The target was a restriction endonuclease type IV Mrr domain-containing protein from Nitrospirota.

Target sequence: MDNEKLMHDLIVHRLRGRYSREYSEIKVNPEGGPDIVLASHGLTMAIVEVETERSITPEKAARWKEMAHSGSRLIIMVPKASKVKAMELLWKEGIADRVGVGSYEIVISMP

Starting minibinder sequence: SAAEDAAADAVVRKMSRPKLERDLKMMIGLYRRLSRLLKESGKPAPAKERNRAKVMKVIKRLRRQLRAQ

Here is the predicted structure of the unmutated complex.
Amino acid sequence: MDNEKLMHDLIVHRLRGRYSREYSEIKVNPEGGPDIVLASHGLTMAIVEVETERSITPEKAARWKEMAHSGSRLIIMVPKASKVKAMELLWKEGIADRVGVGSYEIVISMP
Amino acid sequence: SAAEDAAADAVVRKMSRPKLERDLKMMIGLYRRLSRLLKESGKPAPAKERNRAKVMKVIKRLRRQLRAQ
């Protein structure tokens, strides 16, 4: 089982729960399209993409650029350790002022 | 349509004032974003124009309800 896919799916699940307090309509796309579509009043407000360490690539950043010009706000959720790398790619694509960047990390506290 | 308008009005009538204010701020942000994309495009984008008009309709509905509360 691929740990990157497990991480991605866990974060999508957790974000859906978090967003349910702010958006009346939430669509999670397991295959194809944006990972999460956030809507209110029948209008798409934002698209959320969950990234992993391996998915943050120049090729993916070209996809972010396409999404950022689709009309809805794009939010990318990245591992905390990868935030600088993601910001550099957003800057290189000229979309850093248009894309929301959040981060996540998993904390395991040993006994 | 008149049925769609009535349903939308009913949803907004049930909303608390803090939620109305938060949603209004979000819709204004979306309106501004669509306007910027349309200006930057320079090409016809009728789908974005239709979406902006729908956003304005929601903005007006929220403002009307906020004035009524």

Nothing here was measured at the bench; all structures and outcomes were computed predictions.

The first candidate changed the binder's Asp23 to Glu, Met27 to Ala and Leu30 to Val, all in helix 2. Asp23 had hydrogen-bonded to target His41, Met27 had covered target Ser40, His41, Leu43 and Met45, and Leu30 had also met Met45. In the presence of these mutations, predicted binding appeared greatly diminished. No reliable pose emerged, perhaps because the smaller side chains left the hydrophobic Leu43 and Met45 poorly covered.

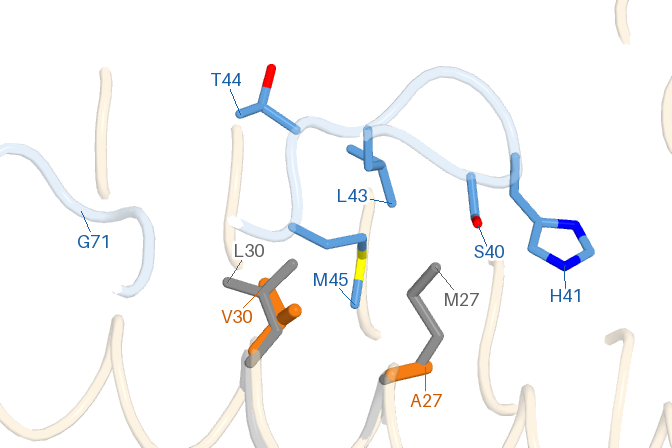
Met27 to Ala and Leu30 to Val are overlaid on the earlier pose, with old side chains gray, new ones orange, and target residues, including Leu43 and Met45, blue. Here and below, any dashes link polar atoms that lie close in one sampled model; only those that persist from model to model count as bonds in the text.

Next came Leu30 to Phe, Arg33 to Trp and, in helix 3, Lys54 to Ala. Leu30 had touched target Met45, Arg33 had hydrogen-bonded to the target backbone at Ala68 and Ser72, and Lys54 had rested on target Leu43. In this variant, the binder's modelled hold was essentially unchanged, so the starting sequence remained the working design. Phe30 still met Met45 and Trp33 lay against target Gly71, Ser72 and Arg73, but Ala54 hardly reached Leu43. Gains and losses may have cancelled.

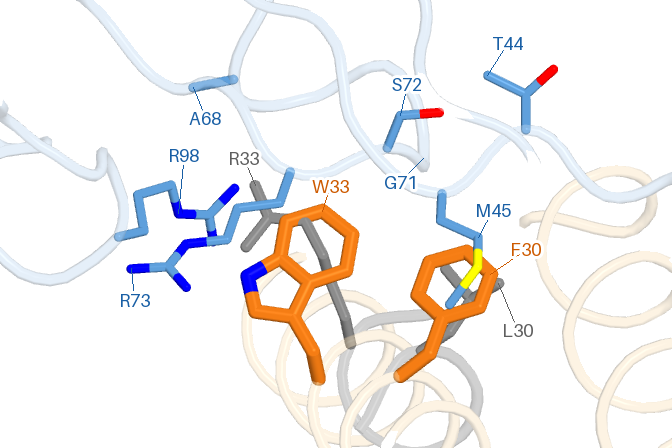
Arg33 to Trp and Leu30 to Phe are shown with target Met45, Ser72 and Arg73.

Arg33 to Ser, Glu40 to Asp and Leu62 to Met replaced, respectively, that backbone-bonding arginine, a salt-bridge partner of target Arg98 and a residue grazing target His41. When these were introduced into the working design, predicted binding declined sharply. The binder could not be placed with confidence; the shorter serine and aspartate may have fallen short of their partners.

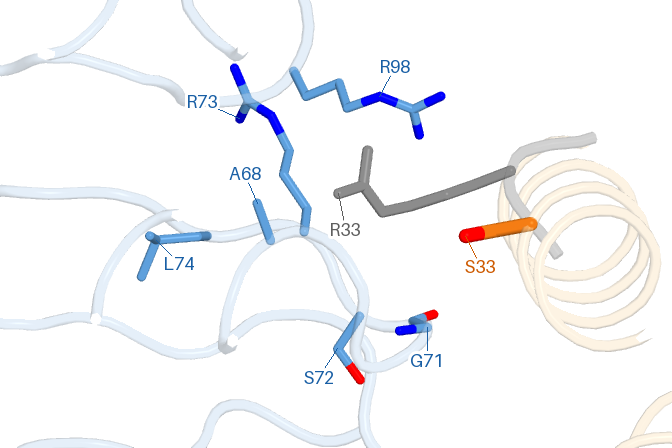
Arg33 to Ser is shown with target Ala68, Ser72 and Arg73.

The fourth candidate combined Met27 to Phe, Ala45 to Glu and Val55 to Ala. Met27 had covered target Ser40, His41, Leu43 and Met45, Val55 had touched Leu43, and Ala45, in a binder loop, had no lasting contact. With these mutations, predicted binding appeared enhanced, and this became the working design. Phe27 covered the same patch, where its broad, rigid ring plausibly fitted more snugly, though no mutation was tested alone. Ala55 only grazed Leu43, which binder Leu30 now reached. Binder Arg36 gained a salt bridge to target Asp97, while Arg33 lost its backbone bonds.

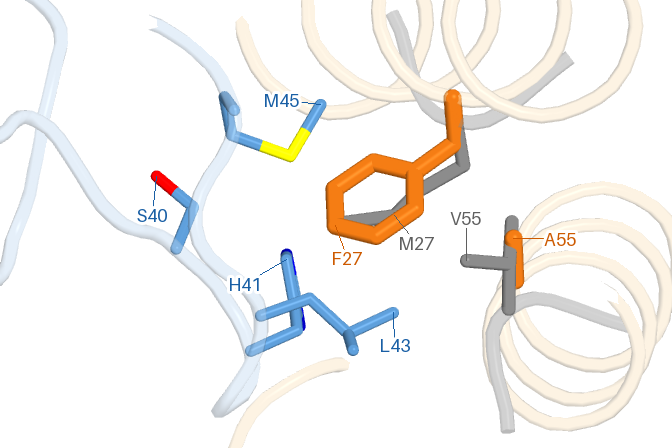
Met27 to Phe and Val55 to Ala are shown with target Ser40, His41, Leu43 and Met45.

Lys19 to Arg, Leu37 to Tyr and Glu40 to Gln all fell in helix 2. Lys19 had grazed target Glu22, Leu37 had touched target His69 and Gly71, and Glu40 had paired with target Arg98. In this variant, the predicted hold was much weaker. Tyr37 kept only His69, neutral Gln40 scarcely met Arg98, and binder Arg36 lost its bridge. The missing charge pairs were a plausible cause.

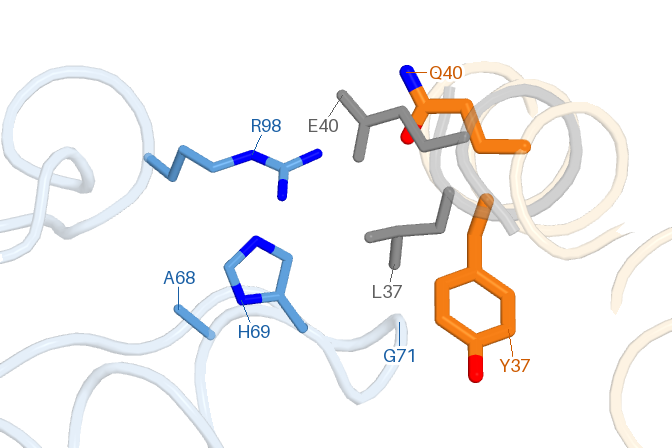
Leu37 to Tyr and Glu40 to Gln are shown with target His69, Gly71 and Arg98.

Glu40 to Gln recurred alongside Val11 to Leu, in helix 1, and Lys54 to Glu. Glu40 had bridged to target Arg98, Val11 had brushed target His41, and Lys54 had rested on target Leu43. When these entered the working design, computed binding declined steeply. Leu11 made no lasting contact, Glu54 kept Leu43, and the same salt bridges vanished again. This cast suspicion on Gln40 without isolating it.

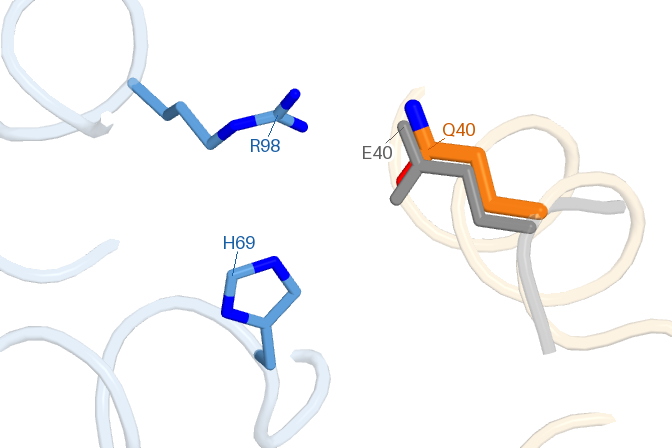
Glu40 to Gln is shown with target His69 and Arg98.

The seventh candidate carried Leu30 to Phe, Arg33 to Trp and Lys48 to Val. Leu30 had covered target Leu43 and Met45, Arg33 had lain against target Ser72 and Arg73, and Lys48 had skimmed the target loop from His69 to Gly71. In their presence, modelled binding appeared enhanced, and all three mutations were carried forward. Both rings kept their predecessors' partners, probably burying more surface, and Trp33 removed a positive charge beside Arg73. Binder Leu37 now leaned on target Arg98, while Arg36 lost its bridge, which was evidently dispensable. The same rings had brought no gain in the second candidate, so the accompanying residues seemed to matter.

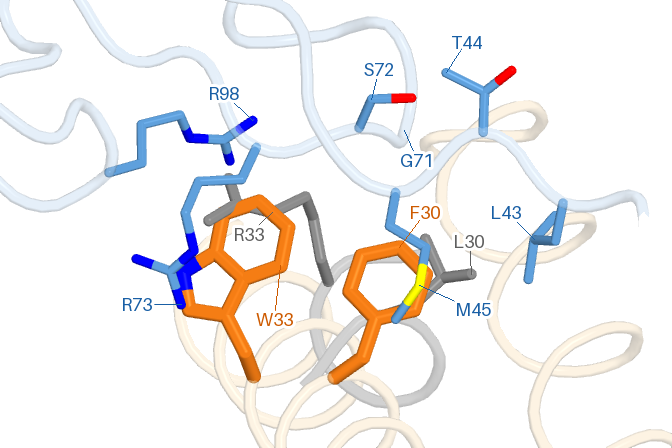
Leu30 to Phe and Arg33 to Trp are shown with target Leu43, Met45, Ser72 and Arg73.

Phe27 to Tyr, Phe30 to Asn and Asn51 to Asp followed. Both phenylalanines had covered target Leu43 and Met45, while Asn51, in helix 3, had hydrogen-bonded to the backbone of target Gly71. In this variant, the expected hold was far weaker. No trustworthy pose was found. Polar groups are costly to bury on a hydrophobic patch, and aspartate lacks asparagine's hydrogen-bond donor; either could have contributed.

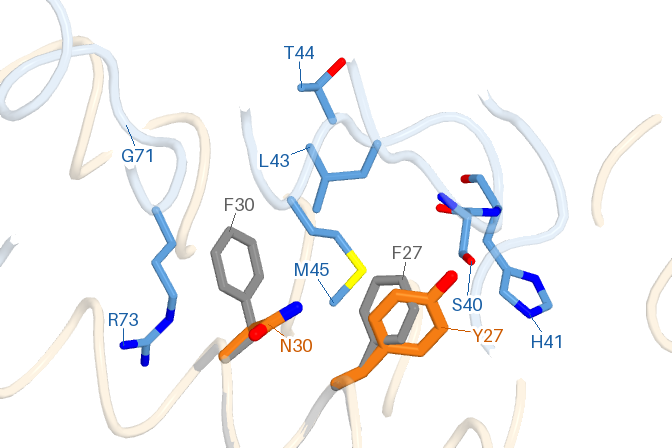
Phe27 to Tyr and Phe30 to Asn are overlaid on the earlier pose beside target His41, Leu43 and Met45.

Phe27 to Met, Phe30 to Leu and Trp33 to Arg restored starting residues where rings had covered target Leu43, Met45, Arg73 and their neighbours. When these were introduced, predicted binding declined greatly. Arg33 regained its backbone bonds and Glu40 its salt bridge, but Met27 missed target Ser40, and binder Leu37 and Glu45 lost their contacts with target Arg98. Aromatic packing appeared to be worth more than the recovered polar bonds.

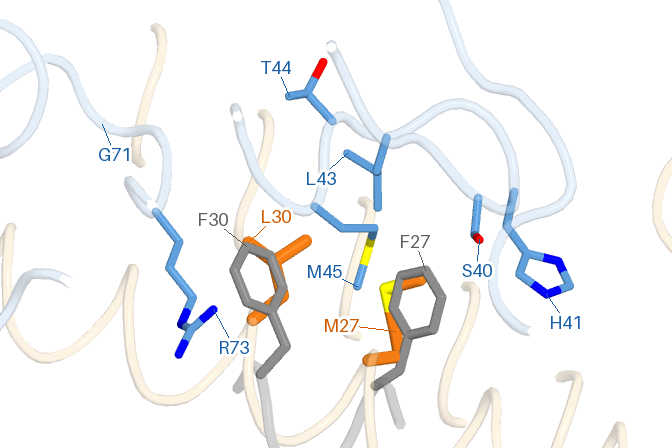
Phe27 to Met and Phe30 to Leu are shown with target Ser40, Leu43 and Met45.

The tenth candidate changed Asp23 to Lys, Leu37 to His and Glu40 to Leu. Asp23 had bonded to target His41, Leu37 had touched target Arg98, and Glu40 had by now sat near the like-charged target Asp97. With these mutations, computed binding appeared much diminished. Lys23 bonded instead to target Ser40 and the Glu22 backbone, His37 kept Arg98, and Leu40 grazed Asp97. Losing the His41 hydrogen bond may have outweighed any relief of repulsion.

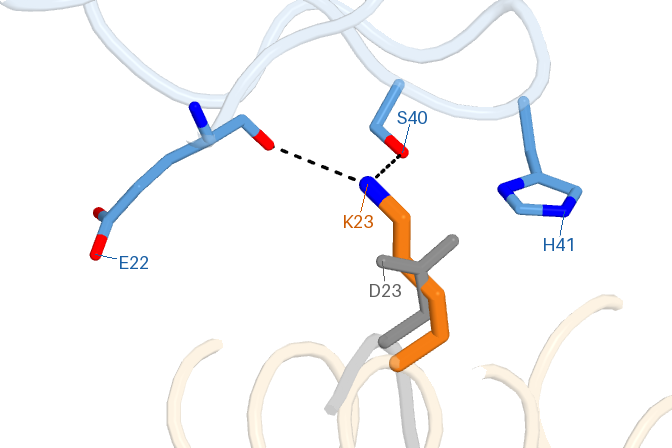
Asp23 to Lys is shown with target Glu22, Ser40 and His41.

Next were Phe30 to Leu, Val58 to Ser and Leu62 to Met. Phe30 had covered target Leu43 and Met45, while Val58 had pressed on target His41 and Leu62 had brushed it. In this variant, the modelled hold was much weaker. Leu30 and Met62 kept those partners, but Ser58 lost steady contact. Less nonpolar bulk at positions 30 and 58 was a likely cause.

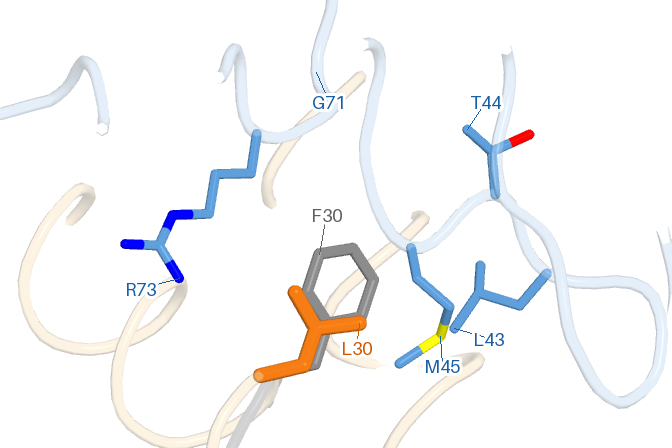
Phe30 to Leu is shown with target Leu43 and Met45.

Another candidate combined Lys19 to Ser, Leu37 to Arg and Val48 to Ser. Lys19 had lacked a steady partner, Leu37 had touched target Arg98, and Val48 had skimmed target Gly71. When these were introduced, predicted binding held about steady, and the working design was kept. Arg37 still lay against Arg98 despite their like charges, and neither serine gained a contact, suggesting tolerant positions at the rim.

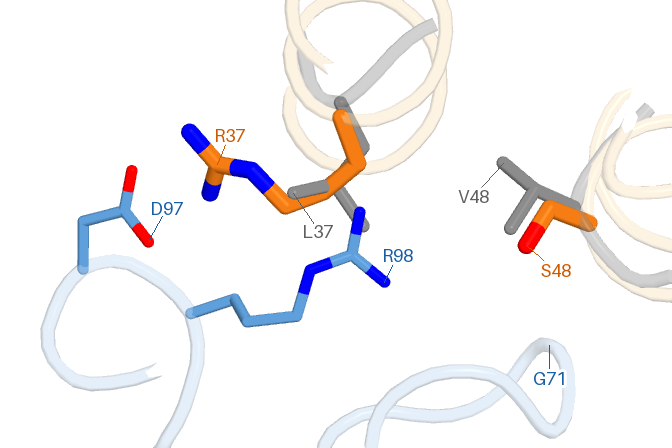
Leu37 to Arg and Val48 to Ser are shown with target Gly71, Asp97 and Arg98.

Trp33 to Tyr, Leu34 to Ile and Ala47 to Leu came next. Trp33 had covered target Ser72 and Arg73, Leu34 had grazed target Gly71, and Ala47 had touched target Ser70. In their presence, predicted binding appeared diminished. Tyr33 kept Arg73 and bonded to the backbone of target Arg98 but left Ser72; Ile34 lost contact, and Leu47 kept Ser70. The new bond perhaps failed to compensate for a smaller ring.

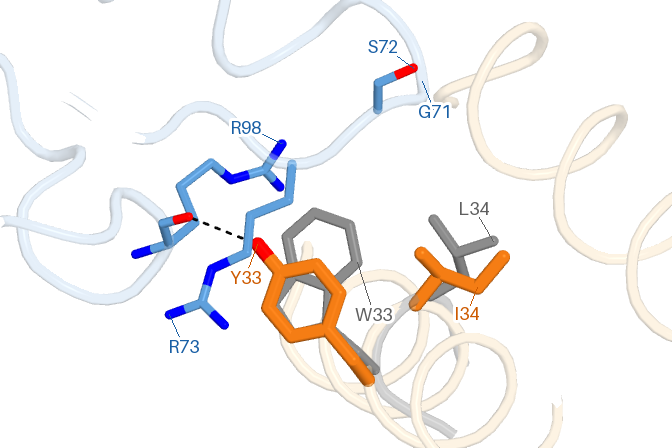
Trp33 to Tyr and Leu34 to Ile are shown with target Gly71, Ser72, Arg73 and Arg98.

The fourteenth candidate carried Met26 to Gly, Phe30 to His and Leu37 to Phe. On the target, Met26 had touched Tyr23 and Met45, Phe30 had covered Leu43 and Met45, and Leu37 had met Arg98. Here the computed hold was far weaker. Gly26 scarcely reached Met45 and His30 lost Leu43, although Phe37 added target His69. Hydrophobic coverage probably suffered, and glycine may also have loosened helix 2.

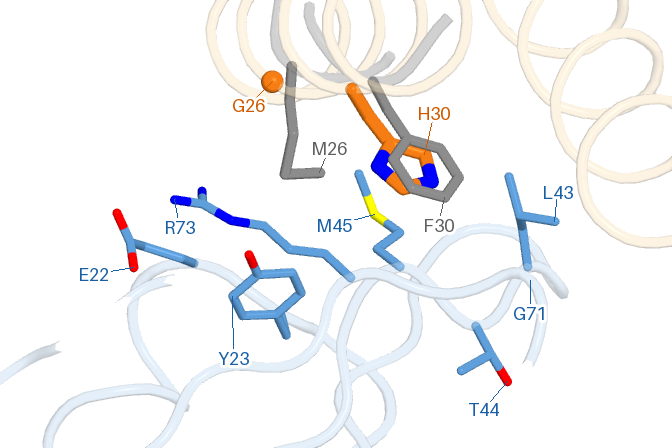
Phe30 to His and Met26 to Gly are shown with target Tyr23, Leu43 and Met45.

Phe30 to Gln, Trp33 to Arg and Asn51 to Lys replaced the rings over target Leu43 and Arg73 and the amide bonded to target Gly71. When these entered the working design, modelled binding declined sharply. Gln30 and Arg33 bonded to the target backbone at Thr44 and Gly71, respectively, but Gln30 left Leu43 and Lys51 left Gly71. Again, new hydrogen bonds seemed a poor exchange for ring packing.

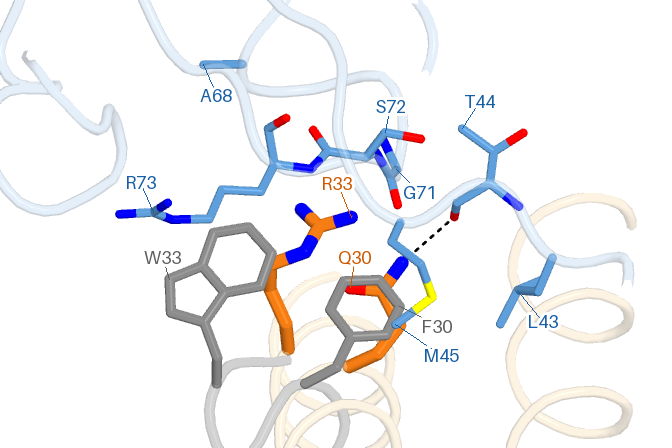
Phe30 to Gln and Trp33 to Arg are shown with target Leu43, Thr44, Gly71 and Arg73.

Val12 to Ile, Phe30 to Leu and Lys54 to Arg followed. Val12 had brushed target His41, and the other two had rested on target Leu43. With these mutations, predicted binding appeared greatly diminished. Ile12 settled against His41 and Arg54 added a bond to the backbone of target Gly42, but Leu30 kept only target Met45. Every return to Leu30 had fared badly, which implicated the lost ring, although other mutations always came with it.

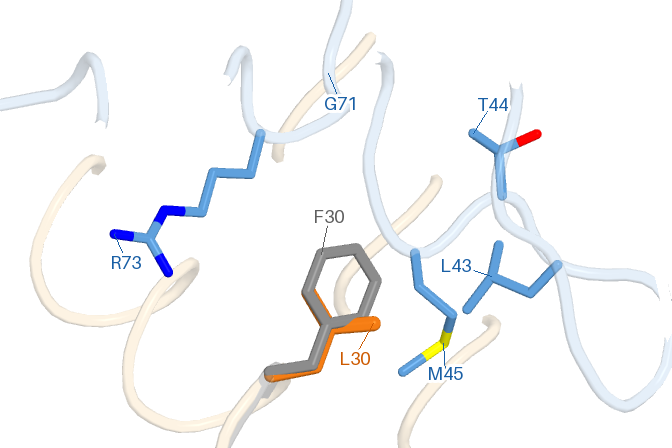
Phe30 to Leu is shown with target Leu43, Thr44 and Met45.

The next candidate changed Trp33 to Leu, Lys54 to Leu and Ala55 to Asn. Trp33 had spanned target Ser72 and Arg73, while Lys54 had touched target Leu43 and Ala55 had grazed it. In this variant, the expected hold was much weaker. Leu54 and Asn55 both met Leu43, but Leu33 retained only Arg73, suggesting that leucine could not replace tryptophan's broad face.

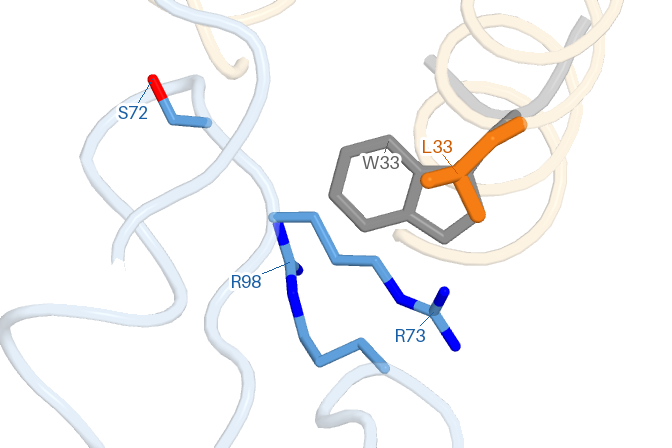
Trp33 to Leu is shown with target Ser72, Arg73 and Arg98.

Val12 to Ala, Leu34 to Met and Val58 to Ile were then combined. Val12 had skimmed target His41, Leu34 had skimmed target Gly71, and Val58 had pressed on His41. When these were introduced, predicted binding declined. Ala12 lost contact, Met34 remained marginal, Ile58 added target Leu43, and binder Ala47 left target Ser70. These small shifts did not clearly explain the result.

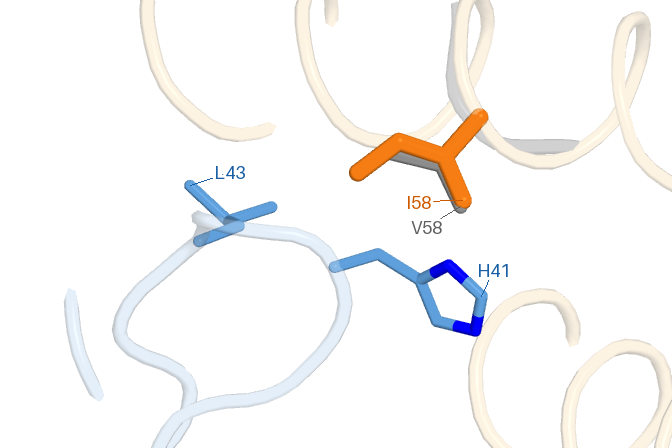
Val58 to Ile is shown with target His41 and Leu43.

The best design overall was the seventh candidate, which had accumulated Met27 to Phe, Leu30 to Phe, Arg33 to Trp, Ala45 to Glu, Lys48 to Val and Val55 to Ala. Its interface was modelled with confidence, and its predicted binding was far better than that of the start.

Final sequence: SAAEDAAADAVVRKMSRPKLERDLKMFIGFYRWLSRLLKESGKPEPAVERNRAKAMKVIKRLRRQLRAQ

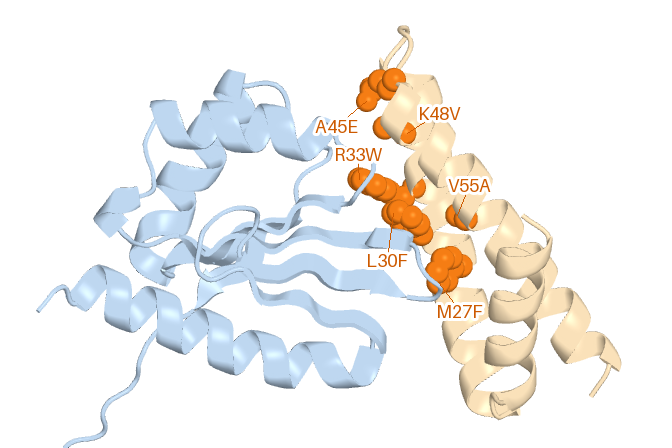
The final complex is shown with the target pale blue, the binder pale orange and side chains that differ from the start as orange spheres.

Against this target, the predictions favored large nonpolar side chains along binder helix 2: Phe27 and Phe30 over target Leu43 and Met45, Trp33 across target Ser72 and Arg73, and Met26 against target Tyr23 and Met45. Around that core, the favored design had Asp23 hydrogen-bonded to target His41, Asn51 bonded to the backbone of target Gly71, and a glutamate, first Glu40 and later Glu45, paired with target Arg98. Binder Met15 and Val58 supplied nonpolar cover for His41, and Lys54 lay along Leu43, while binder positions 19, 37 and 48 seemed more forgiving.

Because mutations came in groups, each residue's role remained an inference. With that caution, the predictions argued against smaller or more polar residues at binder positions 26, 27, 30 and 33, against removing the polar partners of target His41, Gly71 and Arg98, and against trading aromatic packing for extra hydrogen bonds.